The target is a glycerophosphodiester phosphodiesterase from Sporomusaceae, an enzyme of a family that hydrolyses glycerophosphodiesters; the chain shown may be only one domain of it.

Target sequence: MFLNRIIISSFYHPSLCKIKELDNRFKTGVLFDSRPVDVLSLIKQTNADYLHPHWHYLDSEWIKSACEAGIGVNSYTINTPEEFAFANKLSLNGIFSDYPDRWLKG

The binder is a minibinder of 82 residues, and it begins as follows.

Starting design: NNIRRSRWTLPLPGEDPDLDVTLEIEVVVDGDIITATASLTVGDETVTETVTFPKDAPMAVIRLRDGLGRPWVIIFPPEDDN

All structures and binding outcomes here are computed; none has been measured. In the starting model, the binder's last strand lies along a target strand, with V73 and I75 forming backbone hydrogen bonds to target S9 and I7. Its first strand places W8 against target L3, I6 and F26, and L10 and L12 over the helix residues I19, L22 and K18. L23 and I25, on the second strand, cover target I8 and I6. At one edge, binder R63 forms a salt bridge with target D98. This design is the first reference, and each trial is compared with the reference of the moment.

Trial 1 combines L to F at position 10, F to L at position 53 and I to L at position 75. Our model suggests that this set strongly hinders recognition of the target. In the reference, L10 packs on target I19, L22 and F26, I75 packs on I7 and F96, and F53 has no steady contact. The variant has no reliable placement, so its new contacts cannot be read. Perhaps the bulkier phenylalanine fits poorly among the residues around L10. The reference stands.

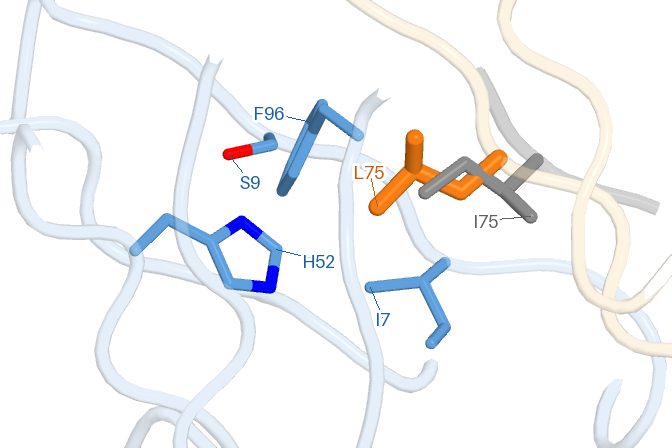
Substitution of I to L at position 75, with target I7, S9, H52 and F96; the old side chain is gray, the new one orange and the target blue. Dashes in these pictures mark polar contacts in a single prediction; a bond that most other predictions lack is treated as absent in the text.

Trial 2 brings L to R at position 23, V to A at position 27 and P to V at position 77. Under this variant, interaction with the target is predicted to be heavily disfavoured. L23 packs on target I8, V27 lightly grazes I6, and P77 packs on R5. Again the model offers no dependable pose. A likely contributor is the charge that arginine brings to a spot facing greasy I8, though the three changes are not separated. None is kept.

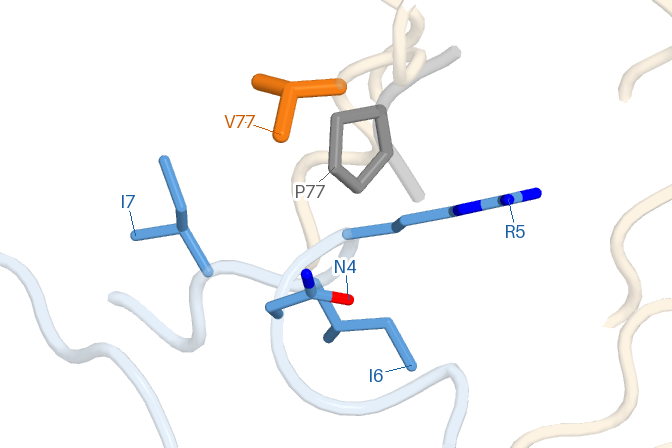
Substitution of P to V at position 77, near target N4, R5, I6 and I7.

Trial 3 makes V to M at position 61, L to V at position 68 and G to E at position 69. The set leaves the predicted hold of the binder on the target tighter than the reference's. V61 touches nothing steadily, whereas M61 packs on target F96, S97 and D98; positions 68 and 69 have no steady contact before or after. The longer, flexible methionine probably reaches a surface that valine cannot, but the gain belongs to the set. All three substitutions enter the reference.

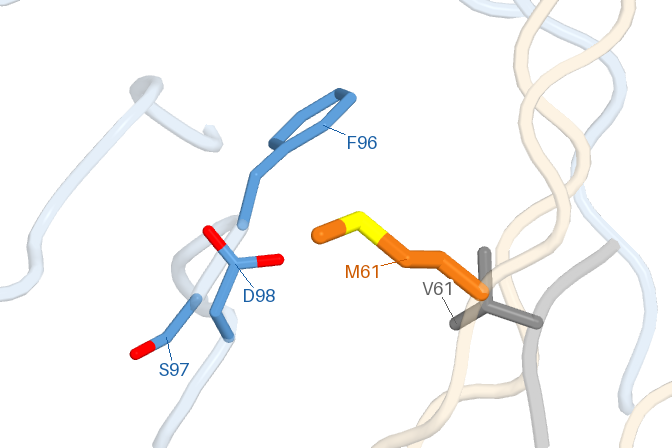
Substitution of V to M at position 61, beside target F96, S97 and D98.

Trial 4 pairs R to V at position 70 with E to W at position 79. The interface with the target is predicted to be less stable. V70 still packs on target F11, as R70 does, and W79 adds F2 to the R5 contact that E79 already has. Meanwhile I34 loses F2 and M61 loses S97. Tryptophan does give up a negative charge beside positively charged R5, which may matter. Neither change is retained.

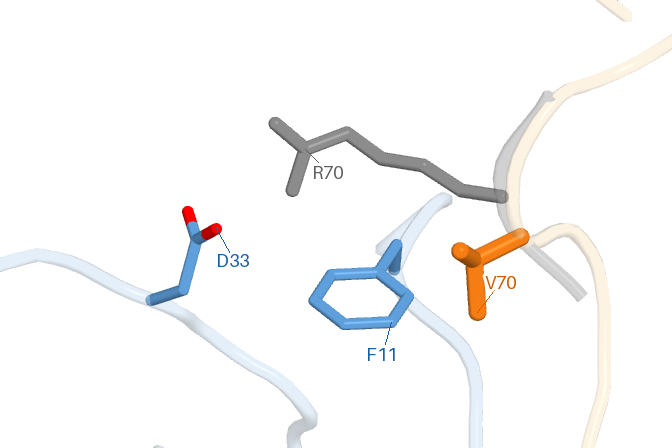
Substitution of R to V at position 70, with target F11 and D33.

Trial 5 keeps E to W at position 79 but pairs it with R to L at position 70. Relative to the reference, predicted binding deteriorates. L70 loses the packing on target F11, while W79 packs on R5 much as E79 does. The neighbouring loop also loosens: the backbone hydrogen bonds from P13 to S15 and from G14 to Y12 disappear. As before, the lost charge opposite R5 is a possible cause, not an isolated one. The reference is unaltered.

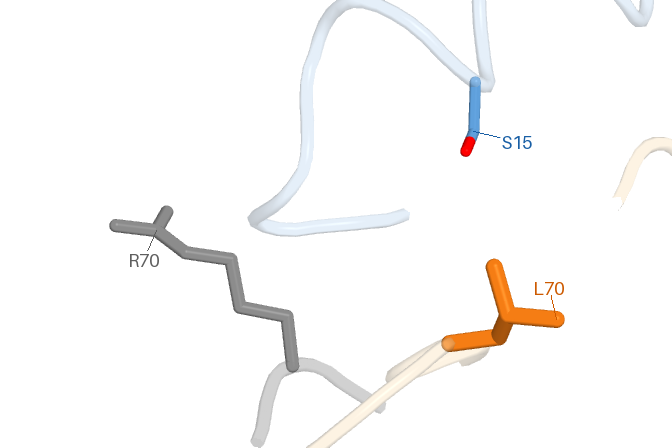
Substitution of R to L at position 70, near target S15, with the old binder laid onto the new pose.

Trial 6 comprises E to D at position 15, V to I at position 27 and P to T at position 71. Our model suggests that this set enhances recognition of the target. D15 gains a hydrogen bond to target Y12 while still packing on it, and I27 adds I6 to the F2 contact of V27. T71 gives up P71's packing on F11 for faint contact with I8, S9 and S10. The extra bulk of isoleucine plausibly suits this greasy patch. The three substitutions are carried forward together.

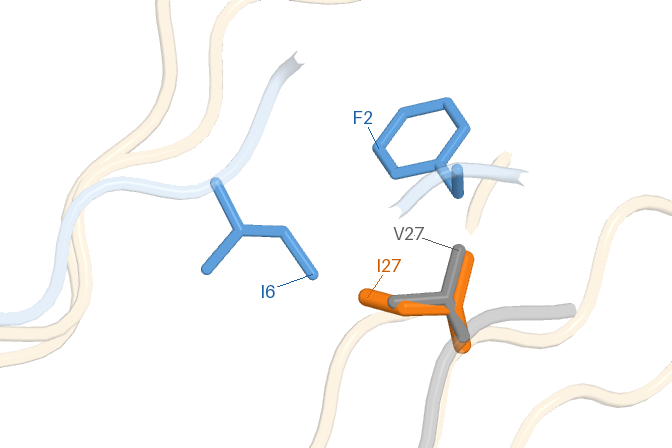
Substitution of V to I at position 27, facing target F2 and I6.

Trial 7 changes the first strand: L to V at position 10, P to T at position 11 and L to A at position 12. Under this variant, interaction with the target is predicted to be strongly disfavoured. V10 keeps target L22 and F26 and even adds I19, but T11 only brushes L22, and A12 exchanges S15 and I19 for K18. P13 loses its packing on P14, S15 and K18. The smaller alanine probably covers less of the helix. The reference is retained.

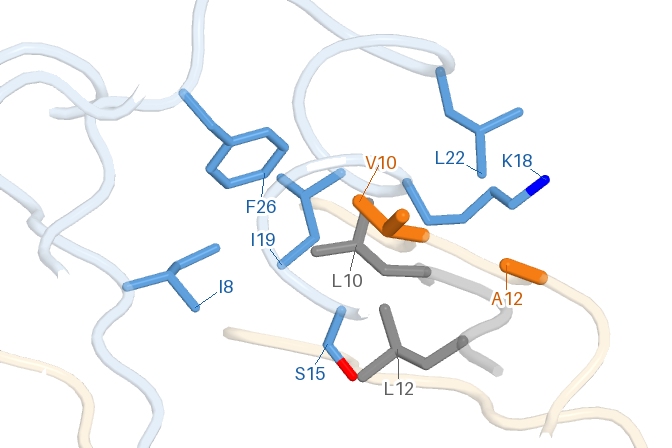
Substitutions of L to V at position 10 and L to A at position 12, with target I8, S15, K18, I19, L22 and F26.

Trial 8 joins P to F at position 11 with V to S at position 73. It leaves the predicted hold on the target far looser than the reference's. F11 merely skims target L22, on which P11 packs. S73 forms a backbone hydrogen bond with S9, where V73 only grazes I6 and I7, yet the pose shifts and P13 loses P14 and S15. A polar serine in place of valine may suit these apolar neighbours poorly. Both changes are dropped.

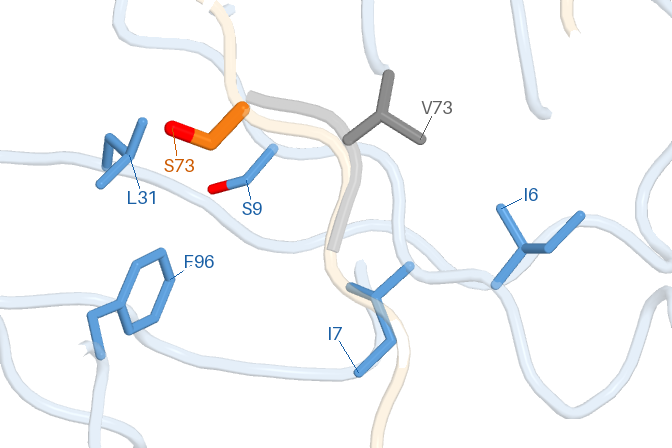
Substitution of V to S at position 73, among target I6, I7, S9, L31 and F96.

Trial 9 combines D to N at position 15 with L to K at position 23. The interface with the target is predicted to be much less stable. N15 loses both the hydrogen bond and the packing that D15 has with target Y12, and K23 loses the packing on I8. Asparagine lacks aspartate's charge, and lysine puts a charge where a greasy side chain sat; either could contribute. The reference remains in place.

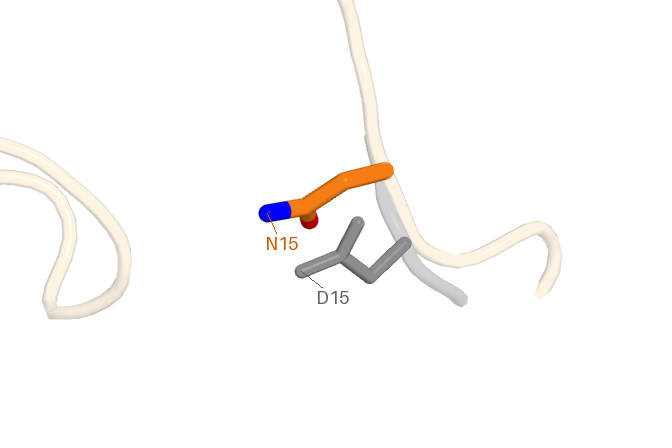
Substitution of D to N at position 15, with the old binder laid onto the new pose and no target residue close enough to be drawn.

Trial 10 makes P to Q at position 58, R to V at position 63 and V to Y at position 73. Relative to the reference, predicted binding deteriorates severely. Q58 loses target P100, D101 and L104. V63 loses the salt bridge with D98 and the hydrogen bond to T77. Y73 gains packing on L31 and F96 and a backbone hydrogen bond with S9, but the pose shifts. Uncharged valine cannot replace arginine opposite D98, a likely part of the cost. Nothing is adopted.

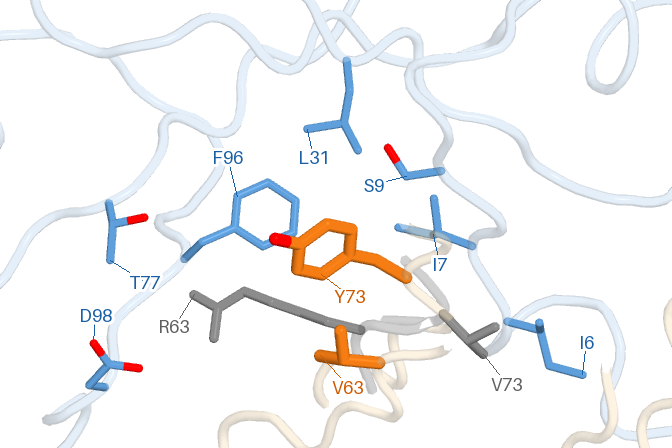
Substitutions of V to Y at position 73 and R to V at position 63, with target I6, I7, S9, L31, T77, F96 and D98.

Trial 11 brings L to G at position 12, L to K at position 23 and I to L at position 27. Our model suggests that this set greatly hinders recognition of the target. G12 barely meets target S15 and K18, where L12 packs on S15 and I19. K23 loses I8, while L27 still packs on F2 and I6, as I27 does. Glycine has no side chain with which to cover the helix, a plausible part of the loss. The set is rejected.

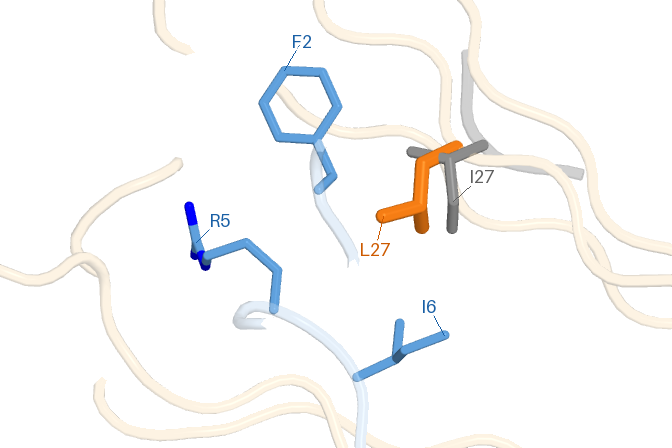
Substitution of I to L at position 27, near target F2, R5 and I6.

Trial 12 pairs D to E at position 15 with E to G at position 69. Under this variant, interaction with the target is predicted to be heavily disfavoured. E15 still packs on target Y12 but loses D15's hydrogen bond, and G69 loses the faint touch of E69 on F11. Farther away, P58 loses P100 and D101. The longer acid may suit this spot less well, although its effect is not isolated. The reference stays put.

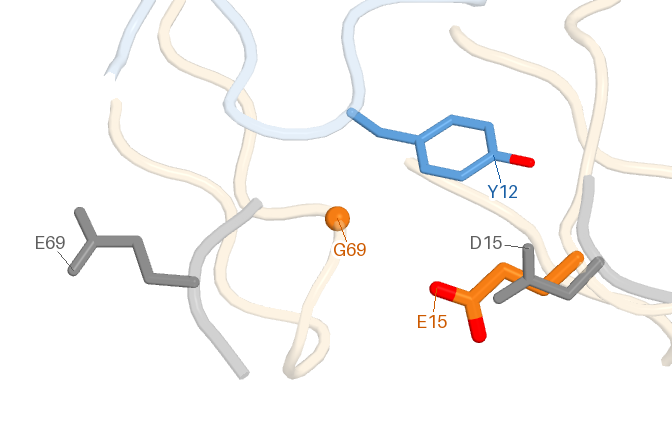
Substitutions of D to E at position 15 and E to G at position 69, beside target Y12.

Trial 13 has I to V at position 34, I to V at position 74 and I to N at position 75. It leaves the predicted hold on the target far looser than the reference's. I34 and I75 both pack on target F2, while I74 packs on F96 and forms a backbone hydrogen bond with I7. The variant yields no pose worth interpreting. Polar asparagine probably suits the contact with F2 badly. All three changes are set aside.

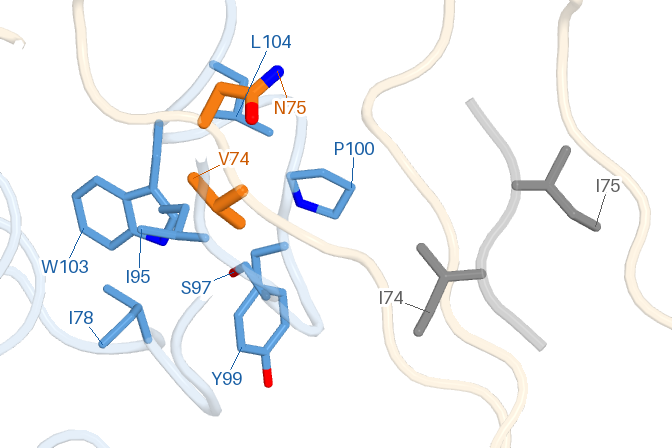
Substitutions of I to V at position 74 and I to N at position 75, with the variant laid onto the earlier design's pose and target I78, I95, S97, Y99, P100, W103 and L104 drawn.

Trial 14 joins L to Y at position 23 with E to D at position 79. The interface with the target is predicted to be more stable. Y23 gives up L23's packing on target I8, so its contacts do not explain a gain. D79 forms a salt bridge with R5, where E79 has no steady contact; this pairing of opposite charges is the clearest candidate. L10, L12 and I25 also gain I19, K18 and I6 respectively, while P13 loses contacts. Both substitutions join the reference.

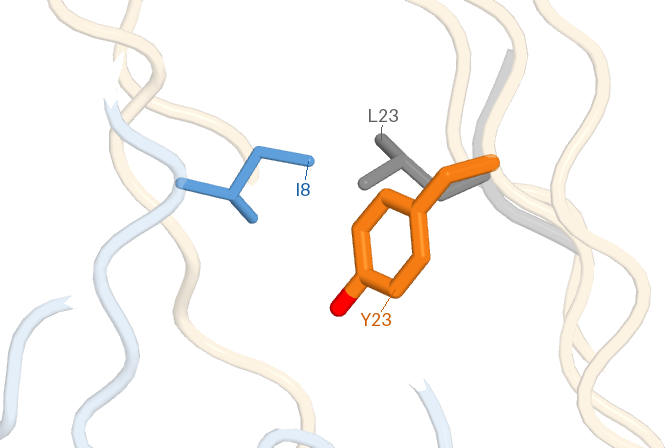
Substitution of L to Y at position 23, near target I8.

Trial 15 pairs R to I at position 70 with I to G at position 74. Relative to the reference, predicted binding deteriorates. The binder settles in a different pose: I70 leaves target F11 and S10 for S15, K18 and I19, and G74 loses both its packing on I7 and F96 and its backbone hydrogen bond with I7. Glycine offers no side chain to replace isoleucine's greasy contact, which may explain part of the loss. The pair is discarded.

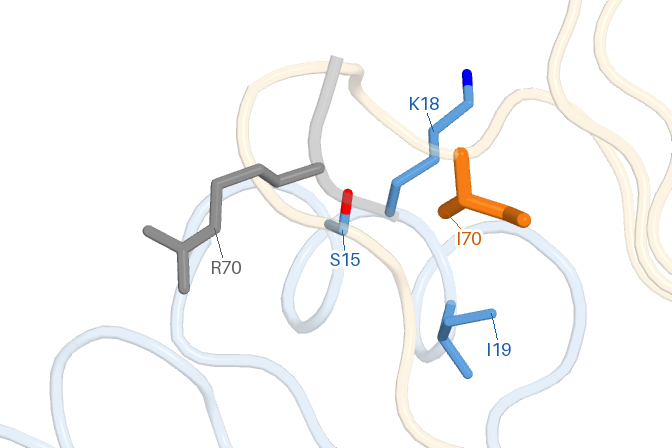
Substitution of R to I at position 70, with the old binder laid onto the new pose near target S15, K18 and I19.

Trial 16 combines W to Y at position 72 with P to V at position 78. Our model suggests that this pair hinders recognition of the target. W72 packs on target F11, L31 and Y76 and forms a backbone hydrogen bond with S9; Y72 only brushes S9. V78 exchanges P78's packing on F2 for a faint touch on R5. Tyrosine's smaller aromatic surface may cover this patch less fully. The reference is unchanged.

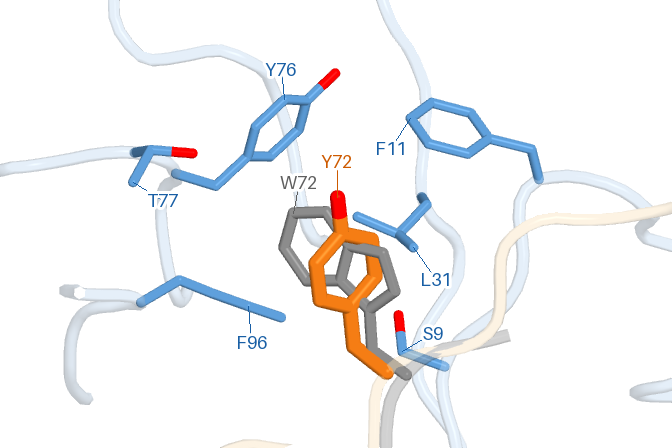
Substitution of W to Y at position 72, with target S9, F11, L31, Y76, T77 and F96.

The best design is therefore the one reached in trial 14. It differs from the start by E15D, V27I, L23Y, V61M, L68V, G69E, P71T and E79D, and it is predicted to bind far better.

Final design: NNIRRSRWTLPLPGDDPDLDVTYEIEIVVDGDIITATASLTVGDETVTETVTFPKDAPMAMIRLRDGVERTWVIIFPPDDDN

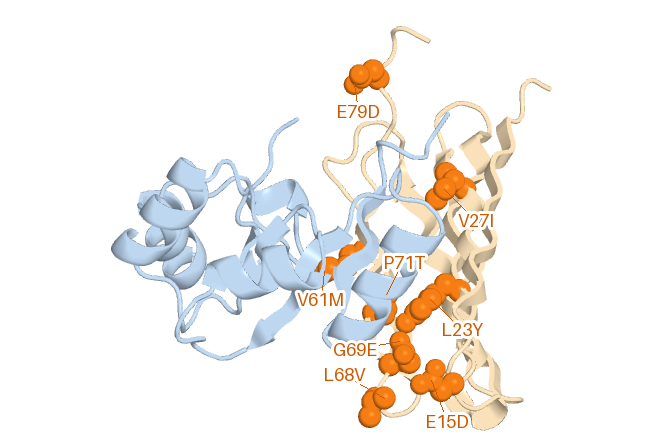
The whole final complex, with the target pale blue, the binder pale orange and the side chains that differ from the start shown as orange spheres.

This target presents a greasy surface, a strand edge open to backbone pairing, and a few charges. The predictions favor leucine at positions 10 and 12, over target I19, L22, F26 and K18; every replacement tried there belongs to a losing set. W8 covers L3, I6 and F26, and W72 covers F11, L31 and Y76, so broad aromatic side chains suit both places. Isoleucine is favored at 27, against F2, and at 74 and 75, where I74 meets I7 and F96 and I75 meets I6. The backbones of W72, I74 and F76 pair with S9, I7 and R5.

Charges work best when matched: R63 with target D98, and D79 with R5. At 79, tryptophan appears only in losing pairs. Aspartate is favored at 15, where both asparagine and glutamate accompany large losses, although its hydrogen bond to Y12 is not among the final contacts. Arginine is favored at 70, since valine, leucine and isoleucine all fall in losing pairs.

The predictions advise against lysine or arginine at 23, facing I8, and against serine or tyrosine at 73, even though both restore a backbone bond there. Tyrosine at 23 arrives in a winning pair, but without a steady contact to account for it. Because every trial changes more than one residue, these are preferences for whole sets, and the share owed to any single position remains uncertain.